The target is the head-tail connector protein from an unclassified Paracoccus.

Target sequence: MVQLVDLDEIKAALRIDGDDEDAALELLCEAVSEAVIAYLKSGADAFIEDGEVPSGAVVPNRVKVATIYWIGVLRRNPDNDTEGAFQLGYPPLPVVSMLYQMRDPALA

Starting antibody Fv, with heavy and light chains each numbered sequentially: VH: QVQLVQSGAEVKKPGSSVKVSCKASGGSFSFDAISWVRQAPGQGLEWMGSIVPIFDVQNYAQKFQGRVTITADESTSTAYMELSSLRSEDTAVYYCARLSLRYFDHWGQGTLVTVSS VL: DIQMTQSPSSVSASVGDRVTITCRASQGINNMLNWYQQKPGKAPKLLIYAASTLHSGVPSRFSGSGSGTDFTLTISSLQPEDFATYYCQQIPDILTFGQGTKVEIK

Folding the sequences together gives this model.
């Protein structure tokens, strides 16, 4: 499964101490990474190849931050919000504001 | 219960800069997406940009790119918006607002900035 | 960019009237549209999100409908406190507001 950020980056950015949540964070990271890639469409081609981050590819910092923000949202709202967020077919508005301009790079 | 309290009204001359503050209380600040929205007299609402304080990541509307700077100070739970090279058309009420998952759910009281000779 | 066209720019109405405000997007935005109410000198207040979901505490005389490109805010029986300016907001790209519709006393 693709992950746009690693667990250490998530925990550092969200200020999470200890390892109690590691399994849950890994699942969220996989789910959110897939949703971010889907949102970006062809904009993800710069760092995604065949559904994976190629060795040596650099995920842009803005993509990483948006991914971590979204993980943080889902972490704070653990009831069926994971399904609700993805069933809406749309990222949280702060994620949209971070990523929208990357979504259609041909117009830049 | 998030509360957003803004700094007071300002009168500025063309060519100068203004920095408006927005102090958050009653909630978490670091993970909030704080946006700035302005409204000129008799005009509609205009989104200017946002910040997520914990990441120090700003997003700016293209119209304001190069003139607006949005910052945050986590230690004081305060966001700031600075607009430079002021013109008379920058006369407006400037709001800070928290951007939730789907909408702006909390707004500051607004700060009138008047740009005149 | 998605352009939002709100109409009418103003409407003159009496207490008890049914008022309808429309908002049109230049491309499909599914149900990703919000409605705000703003009174003079006050910050905007959310009424409806996701095109049709009433925000907590909003009176049931307010309703929203539409999907895709065409959206409607309806006030079924106008009250004195409803004289205000109403804004739609699309959310799929740059958080653009419509230009507003002023509802004023006839």
């Amino acid at each position: 499964m693709v992950q746009l950020v690693d667990l250490d980056e998530i925990k550092a950015a969200l200020r999470i101490d200890g390892d109690d949540e590691d399994a849950a964070l890994e699942l969220l990271c996989e789910a959110v990474s897939e949703a971010v890639i889907a949102y970006l469409k062809s904009g993800a081609d710069a760092f995604i190849e065949d559904g994976e981050v190629p060795s040596g590819a650099v995920v842009p910092n803005r993509v990483k931050v948006a991914t971590i923000y979204w993980i943080g949202v889902l972490r704070r709202n653990p009831d069926n919000d994971t399904e609700g967020a993805f069933q809406l077919g749309y990222p949280p508005l702060p994620v949209v504001s971070m990523l929208y301009q990357m979504r259609d790079p041909a117009l830049a | 219960q998030v509360q957003l309290v803004q700094s007071g009204a300002e009168v500025k001359k063309p060519g100068s800069s203004v920095k408006v503050s927005c102090k958050a209380s009653g909630g978490s600040f670091s993970f909030d997406a704080i946006s700035w929205v302005r409204q000129a007299p008799g005009q509609g609402l205009e989104w200017m940009g946002s910040i997520v304080p914990i990441f120090d990541v700003q997003n700016y509307a293209q119209k304001f790119q190069g003139r607006v700077t949005i910052t945050a100070d986590e230690s004081t739970s305060t966001a700031y918006m600075e607009l430079s090279s002021l013109r008379s058309e920058d006369t407006a009420v400037y709001y800070c607002a928290r951007l939730s998952l789907r909408y702006f759910d909390h707004w500051g009281q607004g700060t009138l900035v008047t740009v005149s000779s | 960019d998605i352009q939002m066209t709100q109409s009418p720019s103003s409407v003159s109405a009496s207490v008890g009237d049914r008022v309808t405000i429309t908002c049109r997007a230049s491309q499909g935005i599914n149900n990703m549209l919000n409605w705000y109410q703003q009174k003079p000198g006050k910050a905007p207040k959310l009424l409806i999100y996701a095109a049709s979901t009433l925000h907590s505490g909003v009176p049931s005389r307010f309703s929203g409908s539409g999907s895709g490109t065409d959206f409607t805010l309806t006030i079924s029986s106008l009250q004195p406190e409803d004289f205000a300016t109403y804004y739609c907001q699309q959310i799929p790209d740059i958080l653009t507001f419509g230009q507003g519709t002023k509802v004023e006393i006839k």

Every structure and outcome here is a computer prediction, and nothing has been measured in a laboratory.

What happens with heavy Phe55Tyr and light Leu95Met, when the phenylalanine nestles among target Ala13, Val65, Ile68 and Tyr69 and the leucine touches target Leu93? Predicted binding is weaker, so the starting design remains the template, the best design so far. The candidate cannot be placed reliably on the target, which leaves the cause open.

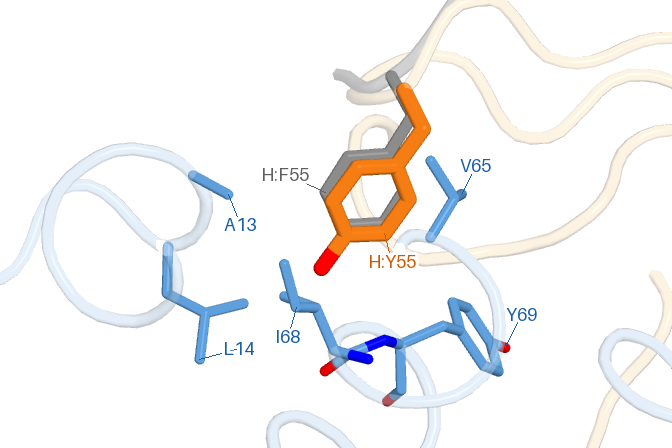
Heavy Phe55Tyr overlaid on the earlier pose near target Ala13, Val65 and Tyr69, with the old side chain gray, the new one orange and target residues blue. The close-ups each come from a single predicted structure, whose polar contacts are dashed; only those that persist from model to model count as bonds in the text.

Heavy Asn59, in CDR-H2, hydrogen-bonds to target Arg62 and Ser97 and rests against Met98, so what does Asn59Trp do? It is predicted to stabilize the complex, and this candidate becomes the template. Tryptophan gives up the Arg62 bond, keeps the Ser97 and Met98 contacts and reaches target Pro94. Its broad ring probably covers this partly nonpolar patch more fully.

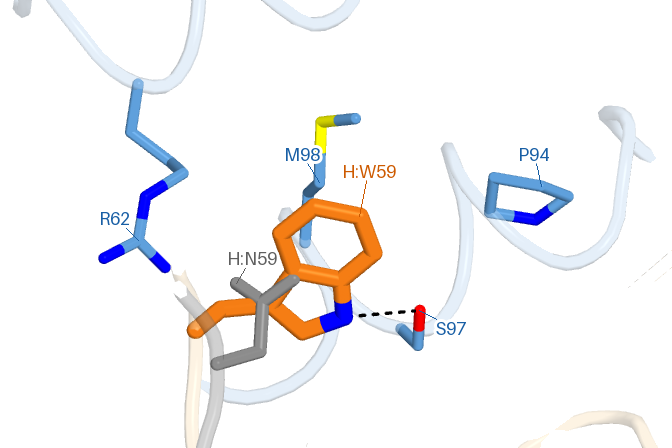
Heavy Asn59Trp beside target Arg62, Pro94, Ser97 and Met98.

What if heavy Trp59Thr replaces that ring, while heavy Tyr103Lys replaces a CDR-H3 tyrosine hydrogen-bonded to target Glu83? Predicted affinity falls, and the template stays. Threonine bonds to target Arg62 and the Ser97 backbone but leaves Pro94 and Met98, while lysine only grazes target Leu93. Lost packing may outweigh the new bonds, though either replacement could be responsible.

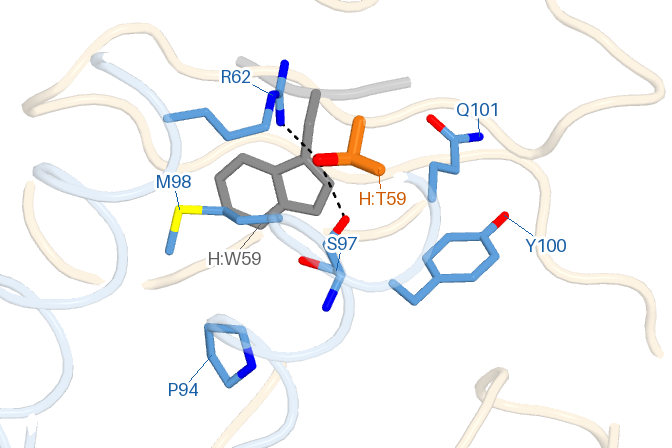
Heavy Trp59Thr among target Arg62, Pro94, Ser97, Met98 and Tyr100.

Heavy Leu99 lies against target Leu93 and Pro94, and light Ile91 also meets Leu93, so how do heavy Leu99Ile and light Ile91Leu compare? Predicted binding is about the same, and neither is kept. Both isomers preserve those contacts, and light Leu91 adds target Tyr90, suggesting some freedom in hydrophobic shape.

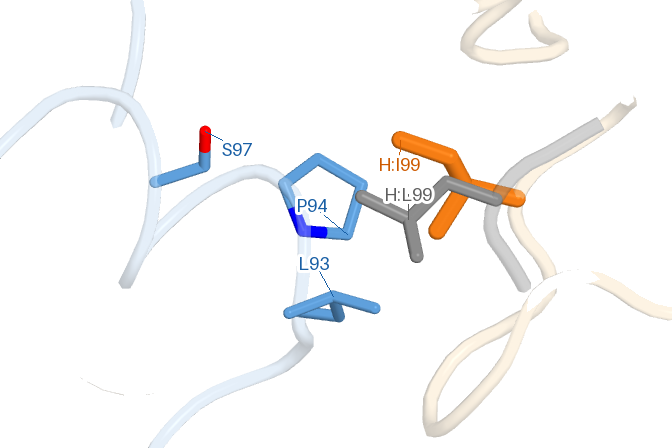
Heavy Leu99Ile near target Leu93, Pro94 and Ser97.

What comes of heavy Ile54Asp and Ser100Tyr, where the isoleucine leans on target Arg15 and the serine skims target Leu93 and Pro94? The candidate is less likely to bind, by the model, and is dropped. Aspartate forms a salt bridge with Arg15, while tyrosine hardly reaches target Asn77. Packing on target Leu14 and Val73 disappears elsewhere, perhaps costing more than the charge pair supplies.

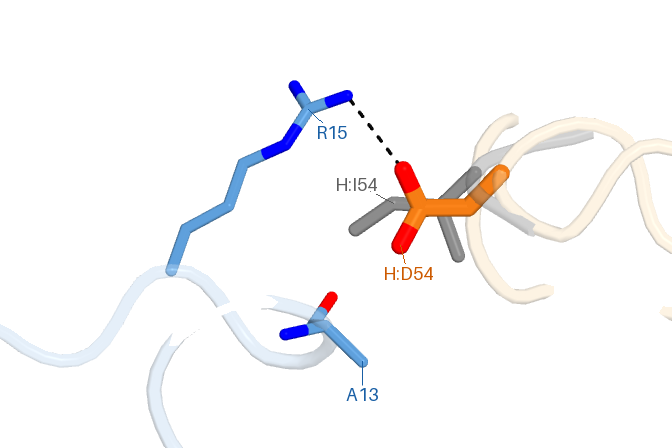
Heavy Ile54Asp beside target Ala13 and Arg15.

Heavy Tyr103 hydrogen-bonds to target Glu83, and light Asp93 to target Tyr100, so what follows from heavy Tyr103Gln with light Asp93Glu? Predicted affinity holds level, and the template is unchanged. Both bonds vanish, although the glutamate still touches Tyr100. Neither bond appears essential.

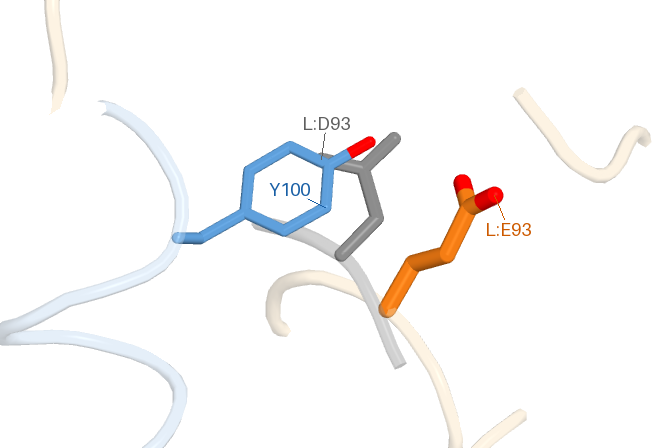
Light Asp93Glu next to target Tyr100.

How does light Pro92Phe fare, replacing a CDR-L3 proline that rests on target Tyr90? The model sees little difference, and proline stays. The phenylalanine merely brushes target Tyr39, Val96 and Arg103, so its bulk seems to find no snug site.

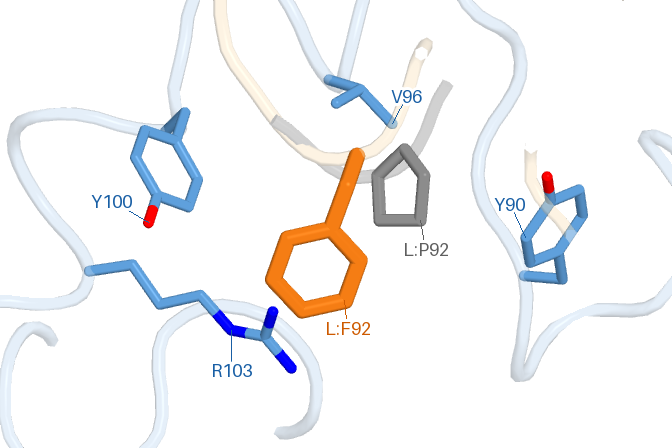
Light Pro92Phe with target Tyr90, Val96, Tyr100 and Arg103.

What about heavy Ser30Asp, at the fringe of target Arg15, together with light Ile94Leu, where isoleucine contacts target Tyr100? The pair is predicted to destabilize the complex and is set aside. Aspartate remains marginal to Arg15, and leucine finds no lasting partner. A bulky hydrophobic group left unpaired may be the cost, but the new charge could also matter.

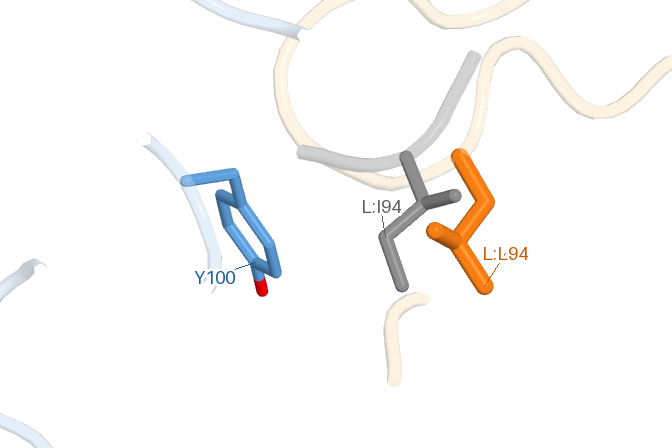
Light Ile94Leu shown with target Tyr100.

Does it matter if light Asp93Pro removes the carboxylate that bonds to target Tyr100? Predicted binding is essentially unchanged, and the template keeps aspartate. Proline still lies against Tyr100, again suggesting that this hydrogen bond is dispensable.

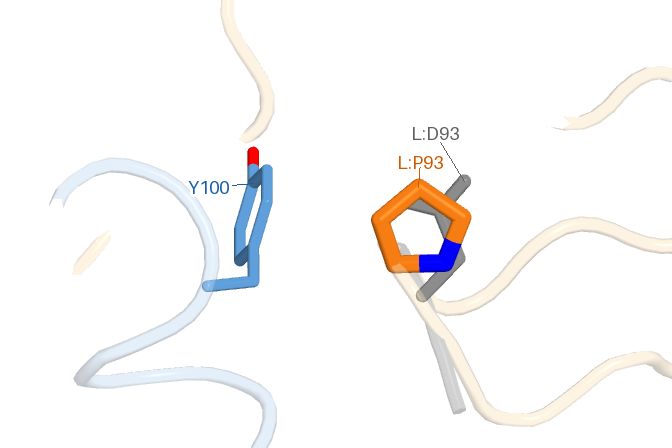
Light Asp93Pro beside target Tyr100.

Heavy Val52 touches target Tyr69 and light Ile91 touches target Leu93, so what do heavy Val52Leu and light Ile91Val bring? Predicted affinity rises, and both enter the template. Each keeps its partner, while in CDR-H1 heavy Ser28 gains a hydrogen bond to target Arg76 and heavy Phe31 settles against target Tyr69 and Gly72. The resized pair may seat that loop better, though neither can be credited alone.

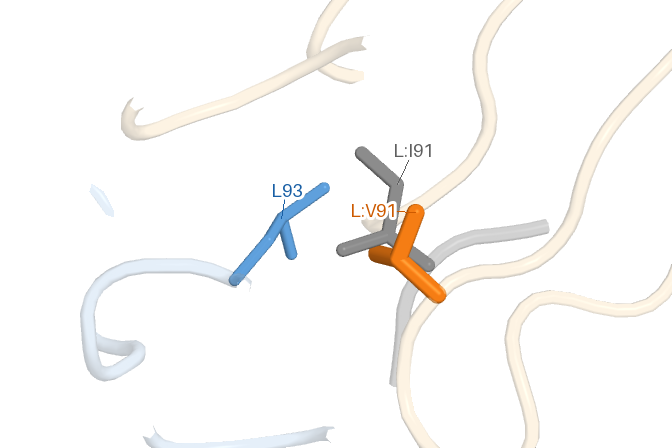
Light Ile91Val against target Leu93.

What is the effect of heavy Ala33Lys, where a CDR-H1 methyl group sits on target Pro94? Predicted binding is far weaker, so alanine stays. Lysine bonds to target Ser97, but both it and heavy Trp59 are off Pro94, and heavy Val57 leaves target Val65. A long, charged side chain probably crowds this close-fitting spot.

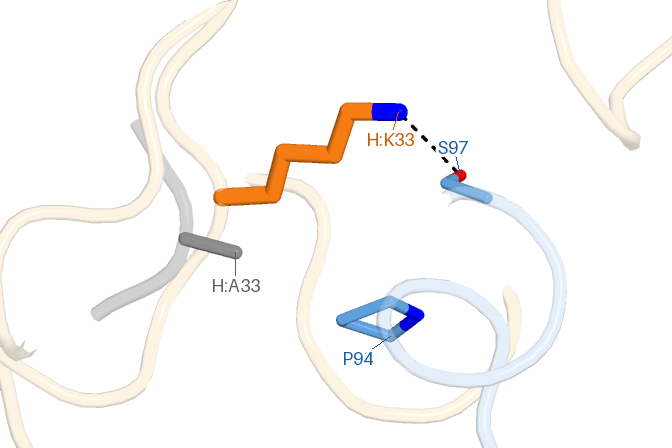
Heavy Ala33Lys near target Pro94 and Ser97.

In CDR-H3, heavy Leu101 contacts target Val73 and Pro92 and shares a backbone hydrogen bond with Leu93. Heavy Arg102 touches target Leu88 and bonds to the backbones of Gly84, Ala85, Tyr90 and Pro91. What do heavy Leu101Pro and Arg102Tyr make of this? Predicted affinity falls, and the pair is discarded. Proline retains Val73 and the backbone bond, while tyrosine lies against target Glu83, Ala85 and Phe86. Losing arginine's hydrogen bonds is a plausible cause.

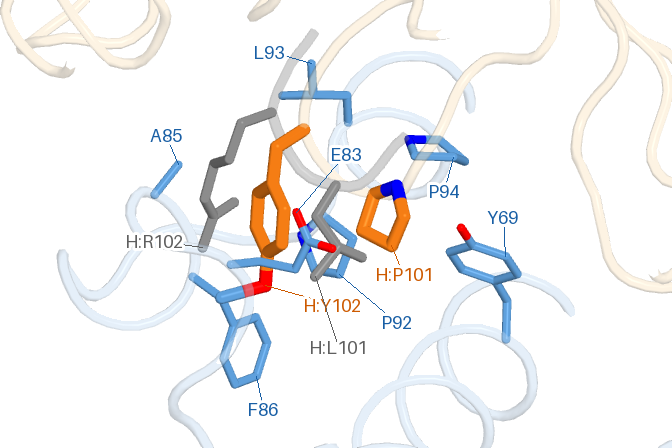
Heavy Arg102Tyr and Leu101Pro near target Glu83, Ala85, Phe86, Pro92 and Leu93.

Starting from those same contacts, how does heavy Arg102Tyr do alongside heavy Leu101Phe? This candidate is also less likely to bind, by the model, and the template stands. Phenylalanine keeps leucine's contacts and adds target Glu83, while tyrosine meets target Thr82, Glu83 and Phe86. The added packing apparently cannot replace arginine's hold on the backbone.

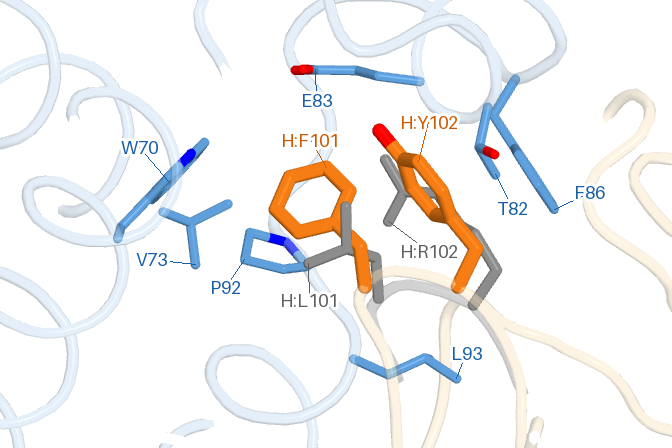
Heavy Arg102Tyr and Leu101Phe near target Val73, Thr82, Glu83, Phe86 and Pro92.

What if heavy Arg102Ser replaces that backbone-bonding arginine, and heavy Ala33Ser the alanine on target Pro94? Predicted binding is weaker, and neither is carried forward. Heavy Ser33 still touches Pro94, but heavy Ser102 bonds only to the target Ala85 backbone. Suspicion again falls on losing arginine, although it has not been changed alone.

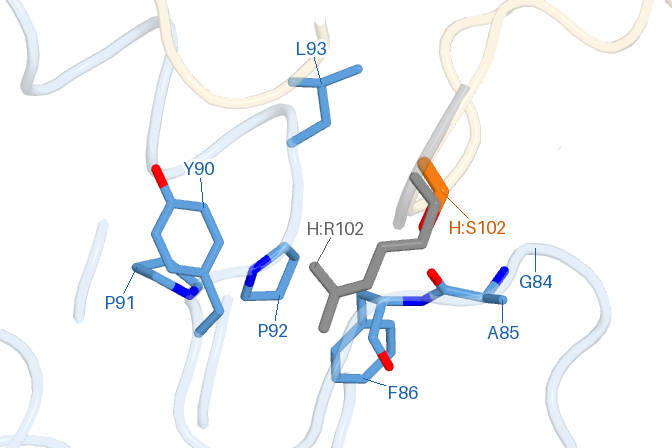
Heavy Arg102Ser with target Gly84, Ala85, Tyr90 and Pro91.

How does heavy Leu101Pro, at the contact with target Val73, Pro92 and Leu93, combine with light Ile94Gly, which removes a side chain from target Tyr100? The pair is predicted to stabilize the complex and joins the template. Proline preserves leucine's contacts, backbone bond included, while glycine scarcely reaches Tyr100. Proline may stiffen CDR-H3, or glycine may relax CDR-L3, but the contacts alone do not explain the gain.

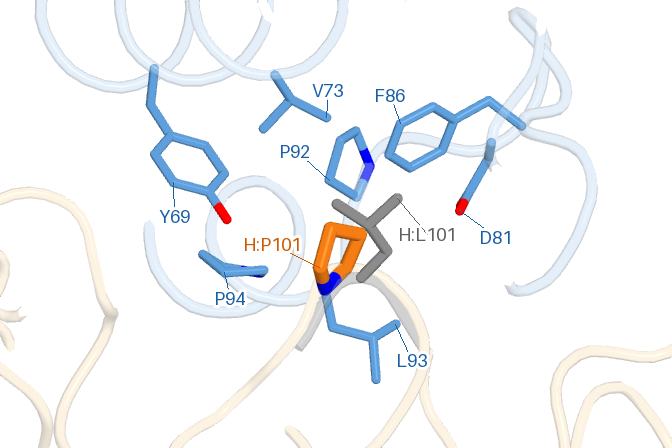
Heavy Leu101Pro among target Val73, Pro92, Leu93 and Pro94.

Heavy Phe55 now sits among target Ala13, Leu14, Val65, Ile68 and Tyr69, and the light Pro92 backbone bonds to target Tyr39. What do heavy Phe55Trp and light Pro92Met change? The candidate is more likely to bind, by the model, and becomes the template. Both keep those contacts, and tryptophan adds a hydrogen bond to the Ala13 backbone. Elsewhere, heavy Trp47 meets target Ser97 and Tyr100, and light Asp93 forms a salt bridge with target Arg103. An indole plausibly suits this pocket by offering both a nonpolar face and an NH donor, though methionine may contribute.

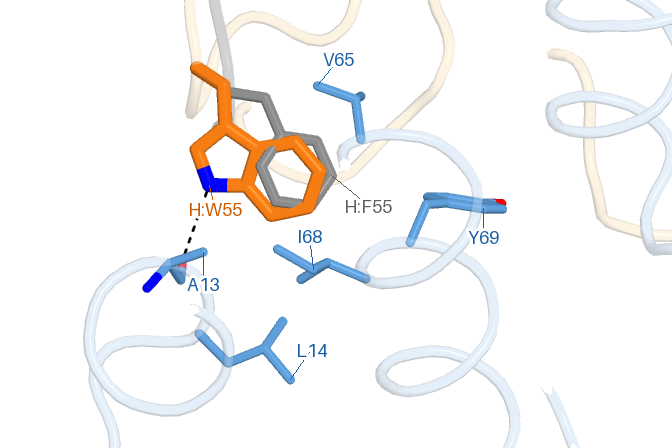
Heavy Phe55Trp among target Ala13, Leu14, Val65, Ile68 and Tyr69.

What results from heavy Leu52Gly and Trp59Arg, when the leucine covers target Tyr69 and Met98 and the tryptophan target Ser97 and Met98? Predicted affinity falls sharply, and both are rejected. Glycine has no persistent contact, arginine only grazes target Gln101, and the antibody shifts on the target. Uncovering Met98 at both positions probably removes an important support.

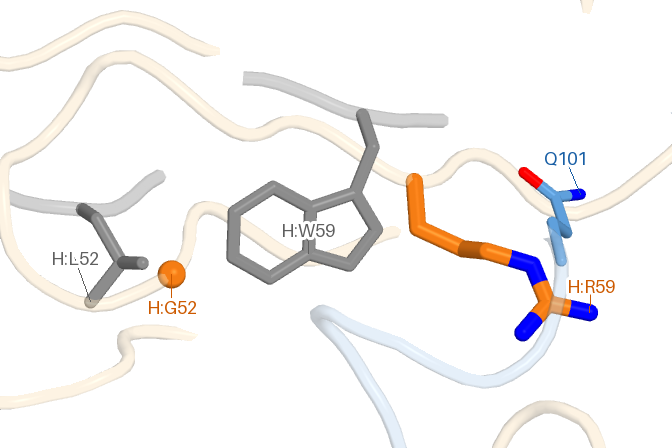
Heavy Trp59Arg and Leu52Gly near target Gln101, with the old binder overlaid on the new pose.

What happens when heavy Trp59Asn and Pro101Leu restore the starting residues, replacing the tryptophan on target Ser97 and Met98 and the proline on target Pro92 and Leu93? Predicted binding is about the same, so the template is retained. Asparagine bonds to target Arg62, Gln101 and the Ser97 backbone and still touches Met98, while leucine keeps proline's contacts and adds target Ala85. In this setting, polar contacts may substitute for the ring, or the two replacements may offset each other.

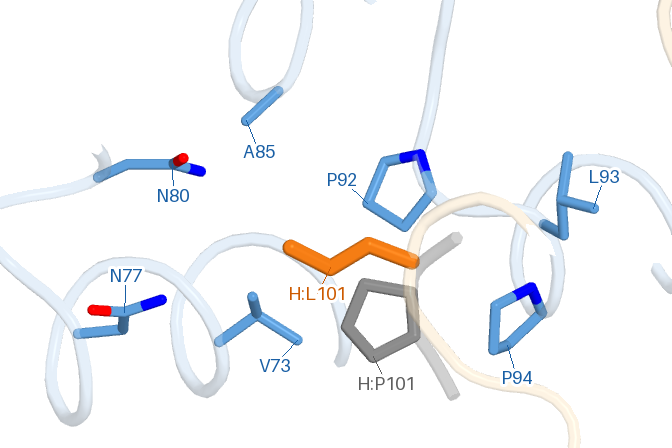
Heavy Pro101Leu near target Val73, Ala85, Pro92 and Leu93.

The best design overall carries heavy Val52Leu, Phe55Trp, Asn59Trp and Leu101Pro with light Ile91Val, Pro92Met and Ile94Gly. Its predicted binding is far stronger than the starting antibody's, and its interface is modelled with confidence.

Final sequence: VH: QVQLVQSGAEVKKPGSSVKVSCKASGGSFSFDAISWVRQAPGQGLEWMGSILPIWDVQWYAQKFQGRVTITADESTSTAYMELSSLRSEDTAVYYCARLSPRYFDHWGQGTLVTVSS VL: DIQMTQSPSSVSASVGDRVTITCRASQGINNMLNWYQQKPGKAPKLLIYAASTLHSGVPSRFSGSGSGTDFTLTISSLQPEDFATYYCQQVMDGLTFGQGTKVEIK

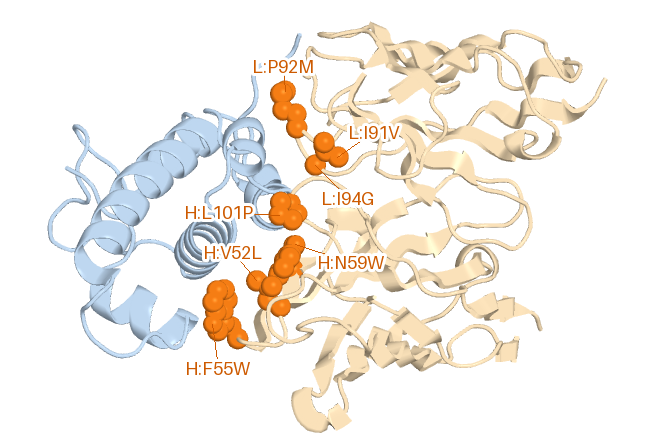
The whole final complex, with the target pale blue, the binder pale orange and side chains that differ from the start as orange spheres.

For this target, the predictions favor a hydrophobic CDR-H2, with tryptophan at heavy 55 in the pocket between target Ala13 and Tyr69, and leucine at heavy 52 over target Tyr69 and Met98. At heavy 59 they favor a residue that both bonds to target Ser97 and covers Met98, as tryptophan and asparagine do. Around target Pro92, Leu93 and Pro94, they favor a small alanine at heavy 33, aliphatic residues at heavy 99 and light 91, and proline or leucine at heavy 101 with its backbone bond intact. Heavy Arg102 seems worth keeping, since every candidate lacking it fares worse, although it is not among the final model's main contacts. Light 92 and 93 are more forgiving.

The predictions argue most strongly against lysine at heavy 33 and against stripping the packing from heavy 52 and 59 together. More broadly, they warn that a new salt bridge or hydrogen bond often fails to repay lost nonpolar contact.